# Substitutions in a minibinder against NFA_41430

The target was the UPF0102 protein NFA_41430 from *Nocardia farcinica*.

Target sequence: MASATILARVGDKQALGAHGEELAARFLRDAGMEIVARNWRCRYGELDLIARDAQTTAFVEVKTRRGLGFGTPAEAVTFTKRQRIRRLALLWLAEQDGPWQQIRFDVVSVLMTPGHRPVIDHLKAVF

Starting binder sequence: SKEKILKEMEEFLKKNGIDPKTVKEVMERTKEVIKSAEKGKLSNESTYKFFKFLDSKLPKKAFKKVLKYVIELIFSN

Predicted structure:
Amino acid sequence: MASATILARVGDKQALGAHGEELAARFLRDAGMEIVARNWRCRYGELDLIARDAQTTAFVEVKTRRGLGFGTPAEAVTFTKRQRIRRLALLWLAEQDGPWQQIRFDVVSVLMTPGHRPVIDHLKAVF
Amino acid sequence: SKEKILKEMEEFLKKNGIDPKTVKEVMERTKEVIKSAEKGKLSNESTYKFFKFLDSKLPKKAFKKVLKYVIELIFSN
């Protein structure tokens, strides 16, 4: 029926990003990971998803984009963004009282194409 | 400057009653981590081991403050 209309109504970047993050969280849970935190914030910024994968804590950046028929590859996380994410991860870890776990930094790419199921790629340990 | 931050960190440890041996050890390990970070060789495993070391050697309040210094040191420049 009107699936393309729903995506058009969720056209601003914030709404698209929030929907993509929800899809990413569900995907990670279906893969057996536990979501520990979502949209964790401090004065330096925000971490999208923090998830546990066995004995490893994964800090997950969610990259959401809308398909336009040609399939543009998801952009890599820039060096500056990687450094900020690492700093934020260290601050989050400093607030945890439990034993420290191994850490890694993942990307989940969410491509939403009108009329199609979302395409989700989970790229482990990309930095 | 990194030297100023390192000096502030060391003085914080001393004033908060951390024994001199621990202060020396923390400062040496921090400088090694900073050097590795500058060379682009700081791994996630090395980072984890370093913070586990800090957590094991420092009271919780001091650990959290030192961690903020270390973050500033690693990402300064």

Every structure described here, and every gain, loss or lack of change in binding, was estimated by computation rather than measured.

## Round 1: K64Y/F75D

Both substitutions lay in the binder's fourth helix, where K64 grazed target A94 and E95, and F75 rested against target R87. Predicted binding was weaker, and the starting sequence remained the working design.

The variant could not be placed reliably on the target, so its contacts were unknown. Aspartate might seem a natural partner for arginine, but losing the broad phenyl ring may have cost more than the charge returned. Neither substitution was tested alone.

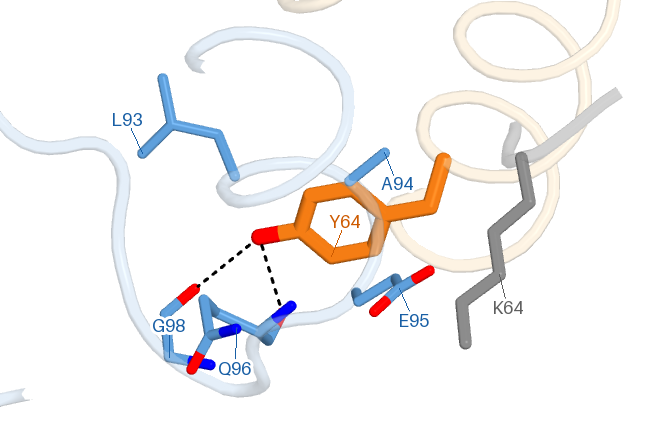
K64Y near target L93, A94, E95 and Q96, with the old side chain in gray, the new one in orange and target residues in blue. These views use one predicted model apiece and draw its polar contacts as dashes; the description keeps to bonds found in a majority of the models.

## Round 2: K52S/L67R

Binder K52, in the third helix, made only glancing contact with target W100, while L67, in the fourth, lay against target A94. The pair made predicted binding much stronger and entered the working design.

S52 stayed marginal. R67 kept the A94 contact, reached target W100 and hydrogen-bonded to the target backbone at A94 and Q96. The binder shifted, and its F51 left target L90. The longer side chain at 67 was the likelier contributor, since it could cover more surface and reach carbonyls exposed at the end of the target helix.

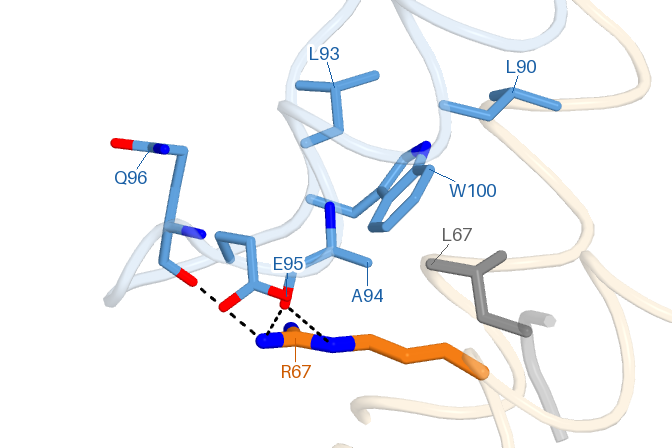
L67R with target L93, A94, Q96 and W100.

## Round 3: K68L

Leucine replaced K68, a fourth-helix residue with no consistent target contact. Predicted binding became much stronger, and the substitution was carried forward.

L68 only brushed target L91 and A94, while binder T47 gained contact with target L90. Such modest changes did not fully explain the effect. A nonpolar side chain probably suited the rim of this hydrophobic patch better than a charged one.

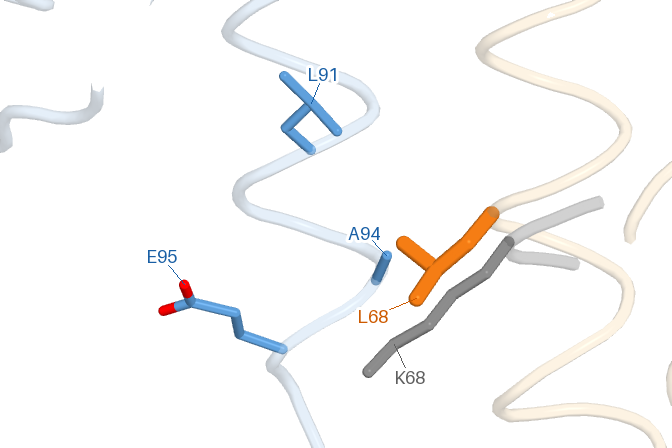
K68L beside target L91, A94 and E95.

## Round 4: Y48Q/K60Y

The ring of binder Y48, in the third helix, lay along target W100, Q101 and Q102; K60, in the fourth, just reached target D97. This variant was predicted to bind much more weakly and was set aside.

Q48 hydrogen-bonded to target W100 and the Q101 backbone and touched I103, while Y60 met target G98 and bonded to its backbone. The binder moved, gaining hydrogen bonds to target Q83 and R87 but pulling its F75 off R86 and L90. The added polar contacts apparently could not replace the lost aromatic packing.

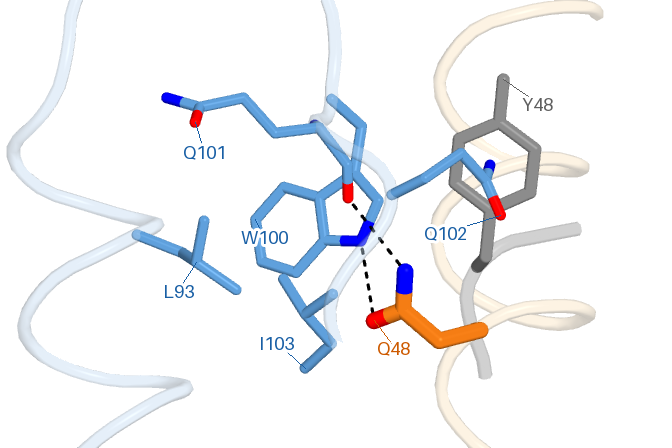
Y48Q with target W100, Q101, Q102 and I103.

## Round 5: Y48T

Binder Y48, which covered the target loop from W100 to Q102, was next changed alone, to threonine. The result was weaker predicted binding, so tyrosine stayed.

T48 touched target I103 instead of the loop, and binder K64 lost its salt bridge to target D97. Like glutamine, threonine probably offered too little surface to stand in for the ring.

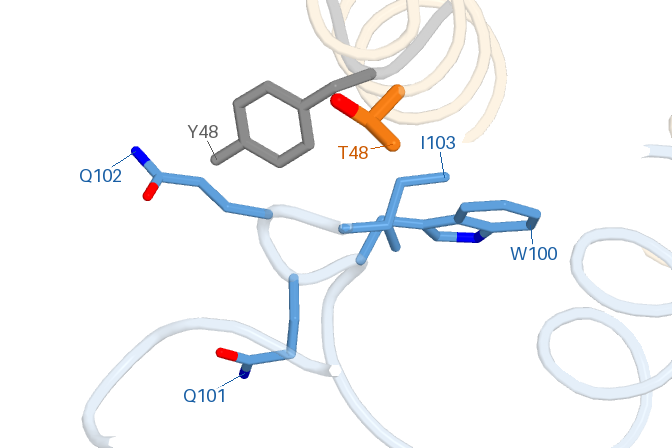
Y48T beside target W100, Q101, Q102 and I103.

## Round 6: N44S/E45S

Serines replaced two neighbors in the third helix. Binder N44 had hydrogen-bonded to target R86 and the F127 backbone while resting on F105, whereas E45 had only skimmed target Q102. Predicted binding was much weaker, and the working design was retained.

S44 touched only target I103, and S45 had no lasting partner. Binder F75 also traded target R86 and L90 for target Y44. Serine was probably too short to bridge the groups that the asparagine amide had linked, although a cost from E45S could not be excluded.

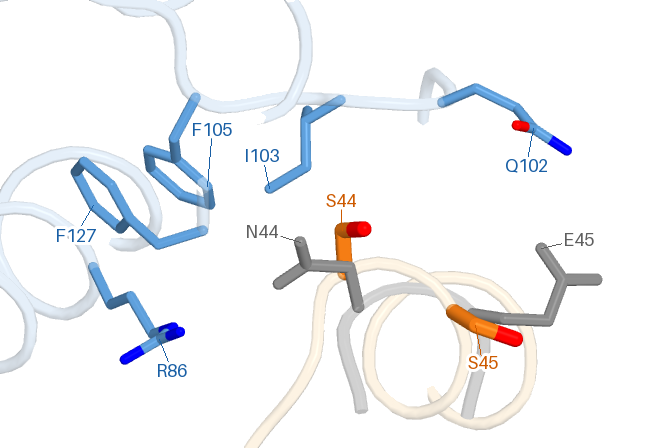
N44S/E45S with target R86, Q102, I103, F105 and F127.

## Round 7: F63I/R67W

In the fourth helix, binder F63 leaned on target W100, and R67 contacted target A94 and bonded to its backbone. Replacing both left predicted binding about the same, and neither substitution was kept.

I63 fell out of contact, but W67 covered both A94 and W100, and binder K64 gained a hydrogen bond to the target's Q96 backbone. The large indole may have made up for what was lost at both positions.

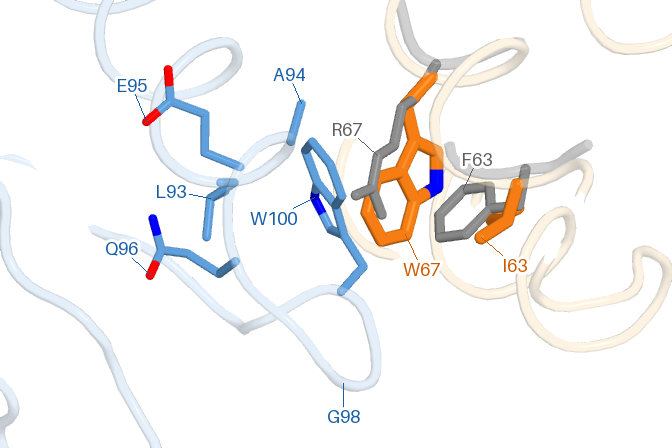
F63I/R67W near target A94, Q96, G98 and W100.

## Round 8: E11D/F63R

Binder E11, in the first helix, had no stable contact with the target, while F63 sat against target W100. With aspartate and arginine in their places, predicted binding was stronger, and both joined the working design.

D11 remained out of contact, and R63 lightly touched target D97, G98 and P99. Binder R67 moved a hydrogen bond from the target backbone at A94 to L93, and binder K64 lost its salt bridge to D97. A positive charge near the acidic D97 plausibly helped, though the contacts did not settle the cause.

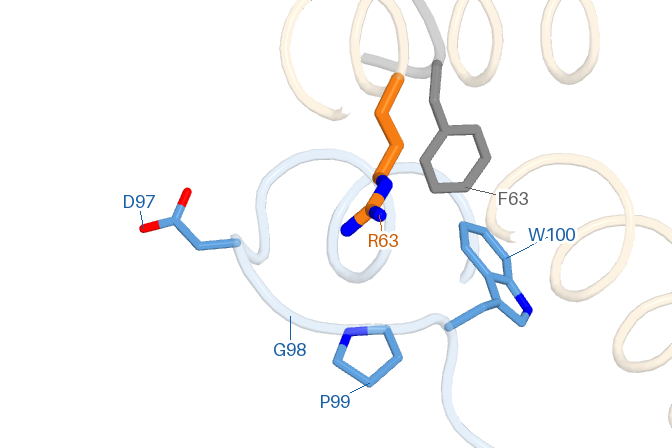
F63R beside target D97, G98, P99 and W100.

## Round 9: E45A/L68F

This round altered two peripheral binder residues: E45, which grazed target Q102, and L68, which grazed target L91 and A94. Predicted binding hardly changed, and the working design stood.

A45 made no regular contact. F68 settled against target L91, A94 and E95, while binder K64 regained its salt bridge to target D97 and bonded to the E95 backbone. Leucine may already have supplied most of the benefit of a nonpolar residue here.

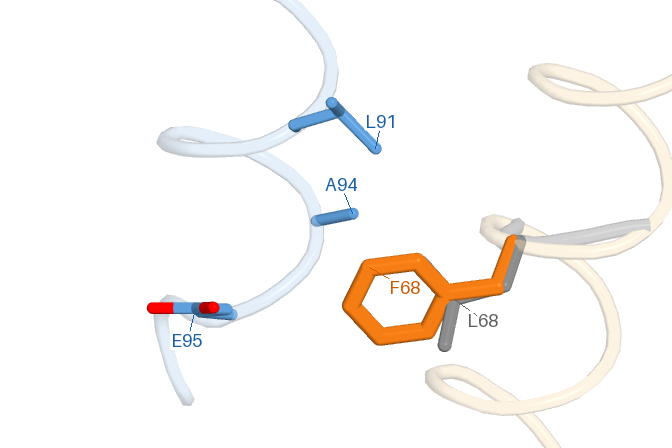
L68F with target L91, A94 and E95.

## Round 10: T47I

Binder T47, which met target L90 from the third helix, became isoleucine. There was no appreciable change in predicted binding, and threonine was retained.

I47 kept L90 and also reached target W100. Both side chains are β-branched, and the position seemed to accept that shape with or without a hydroxyl.

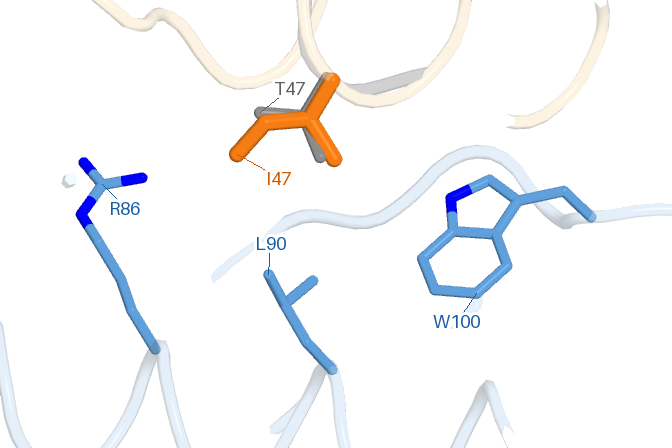
T47I near target R86, L90 and W100.

## Round 11: I71Y

Tyrosine replaced binder I71, which sat against target L90 and L91 from the fourth helix. Predicted binding weakened, and the substitution was dropped.

Y71 kept both leucine contacts and hydrogen-bonded to the side chain and backbone of target R87. Binder R63 and K64 also gained contacts, but T47 lost target L90 and F75 lost target R86. The bulkier ring may have disturbed the packing around it.

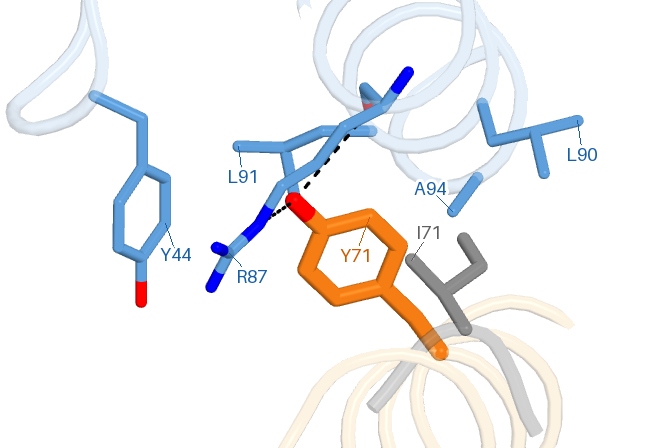
I71Y with target R87, L90, L91 and A94.

## Round 12: L42D/F75Y

Binder L42 lay in a loop with no steady partner, while F75 spanned target R86, R87 and L90. The variant was predicted to bind about as well as the working design and was not adopted.

D42 formed a salt bridge with target R86, whereas Y75 retained only R87. Binder L68 closed on target A94, and T47 left target L90. The new charge pair may have offset the reduced packing.

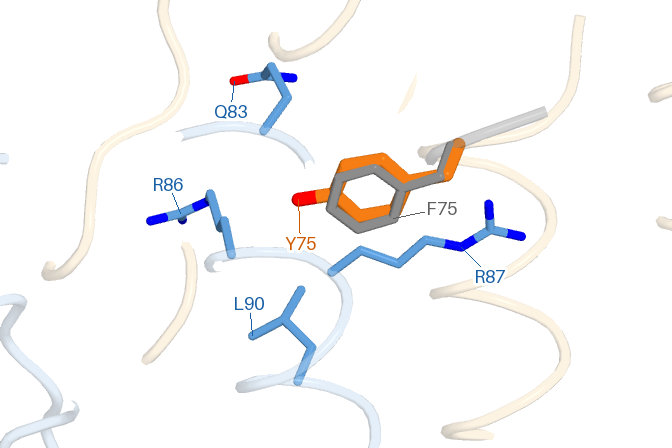
F75Y beside target Q83, R86, R87 and L90.

## Round 13: L42H/F51L

Histidine replaced the binder's unengaged loop residue L42, and leucine replaced F51, which pressed on target W100 from the third helix. Much weaker predicted binding followed, and both were discarded.

H42 found no partner, and L51 still touched W100. However, hydrogen bonds to the target backbone disappeared, from binder D55 to W100 and from binder R67 to L93 and G98. A short, branched leucine may have supported this region poorly, though the histidine's share was unknown.

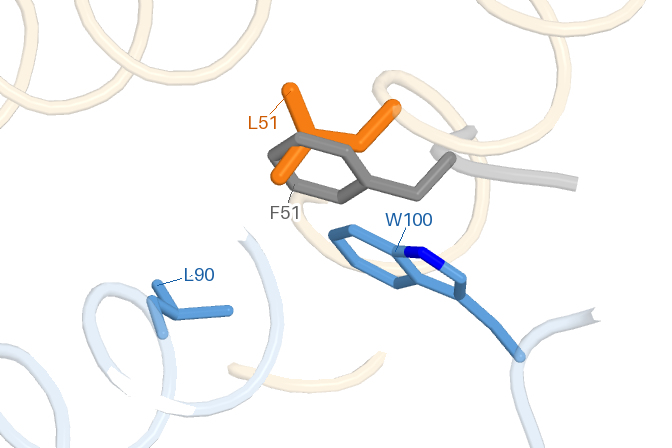
F51L with target L90 and W100.

## Round 14: N44E/R63F

Binder N44 bonded to target R86 and the F127 backbone while lying on I103 and F105. R63, here returned to phenylalanine, skirted target D97, G98 and P99. Predicted binding was far weaker, leaving the working design as it was.

E44 kept the packing and formed a salt bridge with R86 but lost the F127 bond, and F63 only brushed G98. Binder D55 also lost its bond to the target's W100 backbone. Glutamate lacks asparagine's hydrogen-bond donor, which probably mattered, and removing the arginine at 63 may have added to the cost.

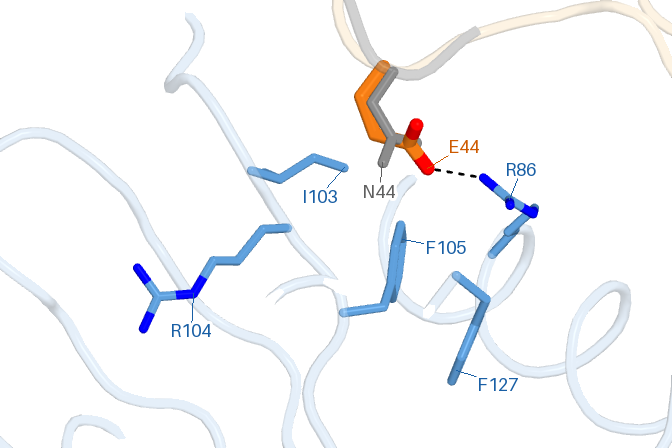
N44E near target R86, I103, F105 and F127.

## Round 15: F51W/R63S

Binder F51, against target W100, was enlarged to tryptophan, and R63, at the edge of the target's D97–P99 stretch, was shortened to serine. The pair gave much weaker predicted binding and was not carried forward.

No dependable arrangement of the complex emerged, so contacts could not explain the result. Crowding beside W100 and the loss of charge near D97 were both possible causes.

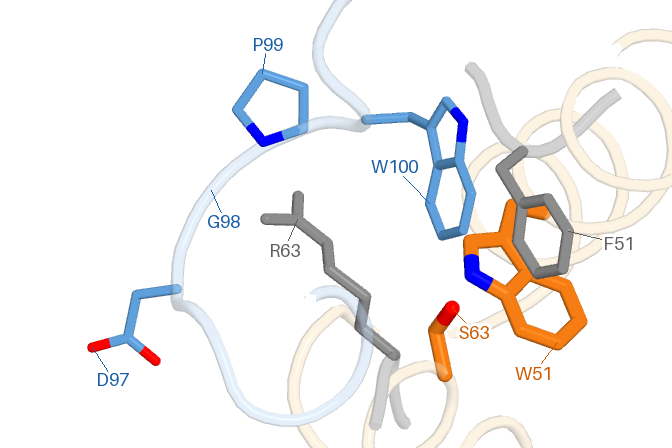
F51W/R63S with target D97, G98, P99 and W100.

## Round 16: F51M/K64Y

Methionine replaced binder F51 at target W100, and tyrosine replaced K64, which lightly touched target A94 and E95. Predicted binding was essentially unchanged, and the working design was kept.

M51 preserved the W100 contact, and Y64 lay more fully against A94 and E95. Binder R63 gained a bond to the target backbone at G98, while R67 lost its bond at L93. Flexible methionine may have fitted where leucine and tryptophan did not, unless Y64 masked a loss. The tolerance of K64Y here also pointed toward F75D as the liability in round 1.

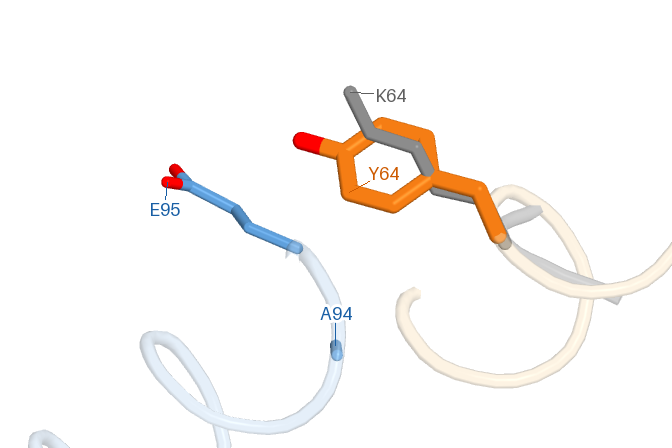
K64Y beside target A94 and E95.

## The design carrying E11D/K52S/F63R/L67R/K68L

The best design was the one established in round 8, with much stronger predicted binding than the start and a confidently modelled interface.

Final binder sequence: SKEKILKEMEDFLKKNGIDPKTVKEVMERTKEVIKSAEKGKLSNESTYKFFSFLDSKLPKKARKKVRLYVIELIFSN

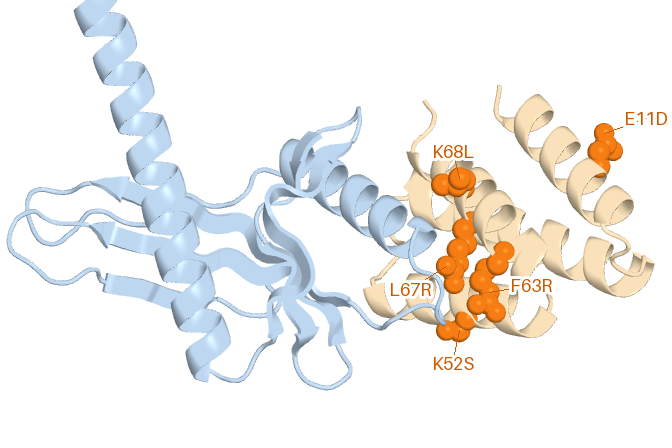
The whole final complex, with the target in pale blue, the binder in pale orange and side chains that differ from the start as orange spheres.

## What the predictions favored

The binder's third and fourth helices carried the interface. On the third, the predictions favored an amide at 44 to link target R86 with the F127 backbone, and an aromatic ring at 48 along target W100–Q102. Threonine or isoleucine served at 47 against target L90. Phenylalanine, or perhaps methionine, suited 51 against target W100, whose backbone was held by binder D55.

On the fourth helix, they favored a large side chain at 67 that reached target A94 and W100, with arginine adding backbone hydrogen bonds. They also favored a nonpolar residue at 68, isoleucine at 71 against target L90 and L91, an aromatic ring at 75 over target R87, and probably arginine at 63 near target D97.

The predictions argued against threonine at binder position 48, lysine at 68 and tyrosine at 71. Paired substitutions also cast doubt on serine or glutamate at 44, glutamine at 48, leucine or tryptophan at 51, and aspartate at 75. New hydrogen bonds and salt bridges seldom improved predicted binding when they came at the expense of existing packing.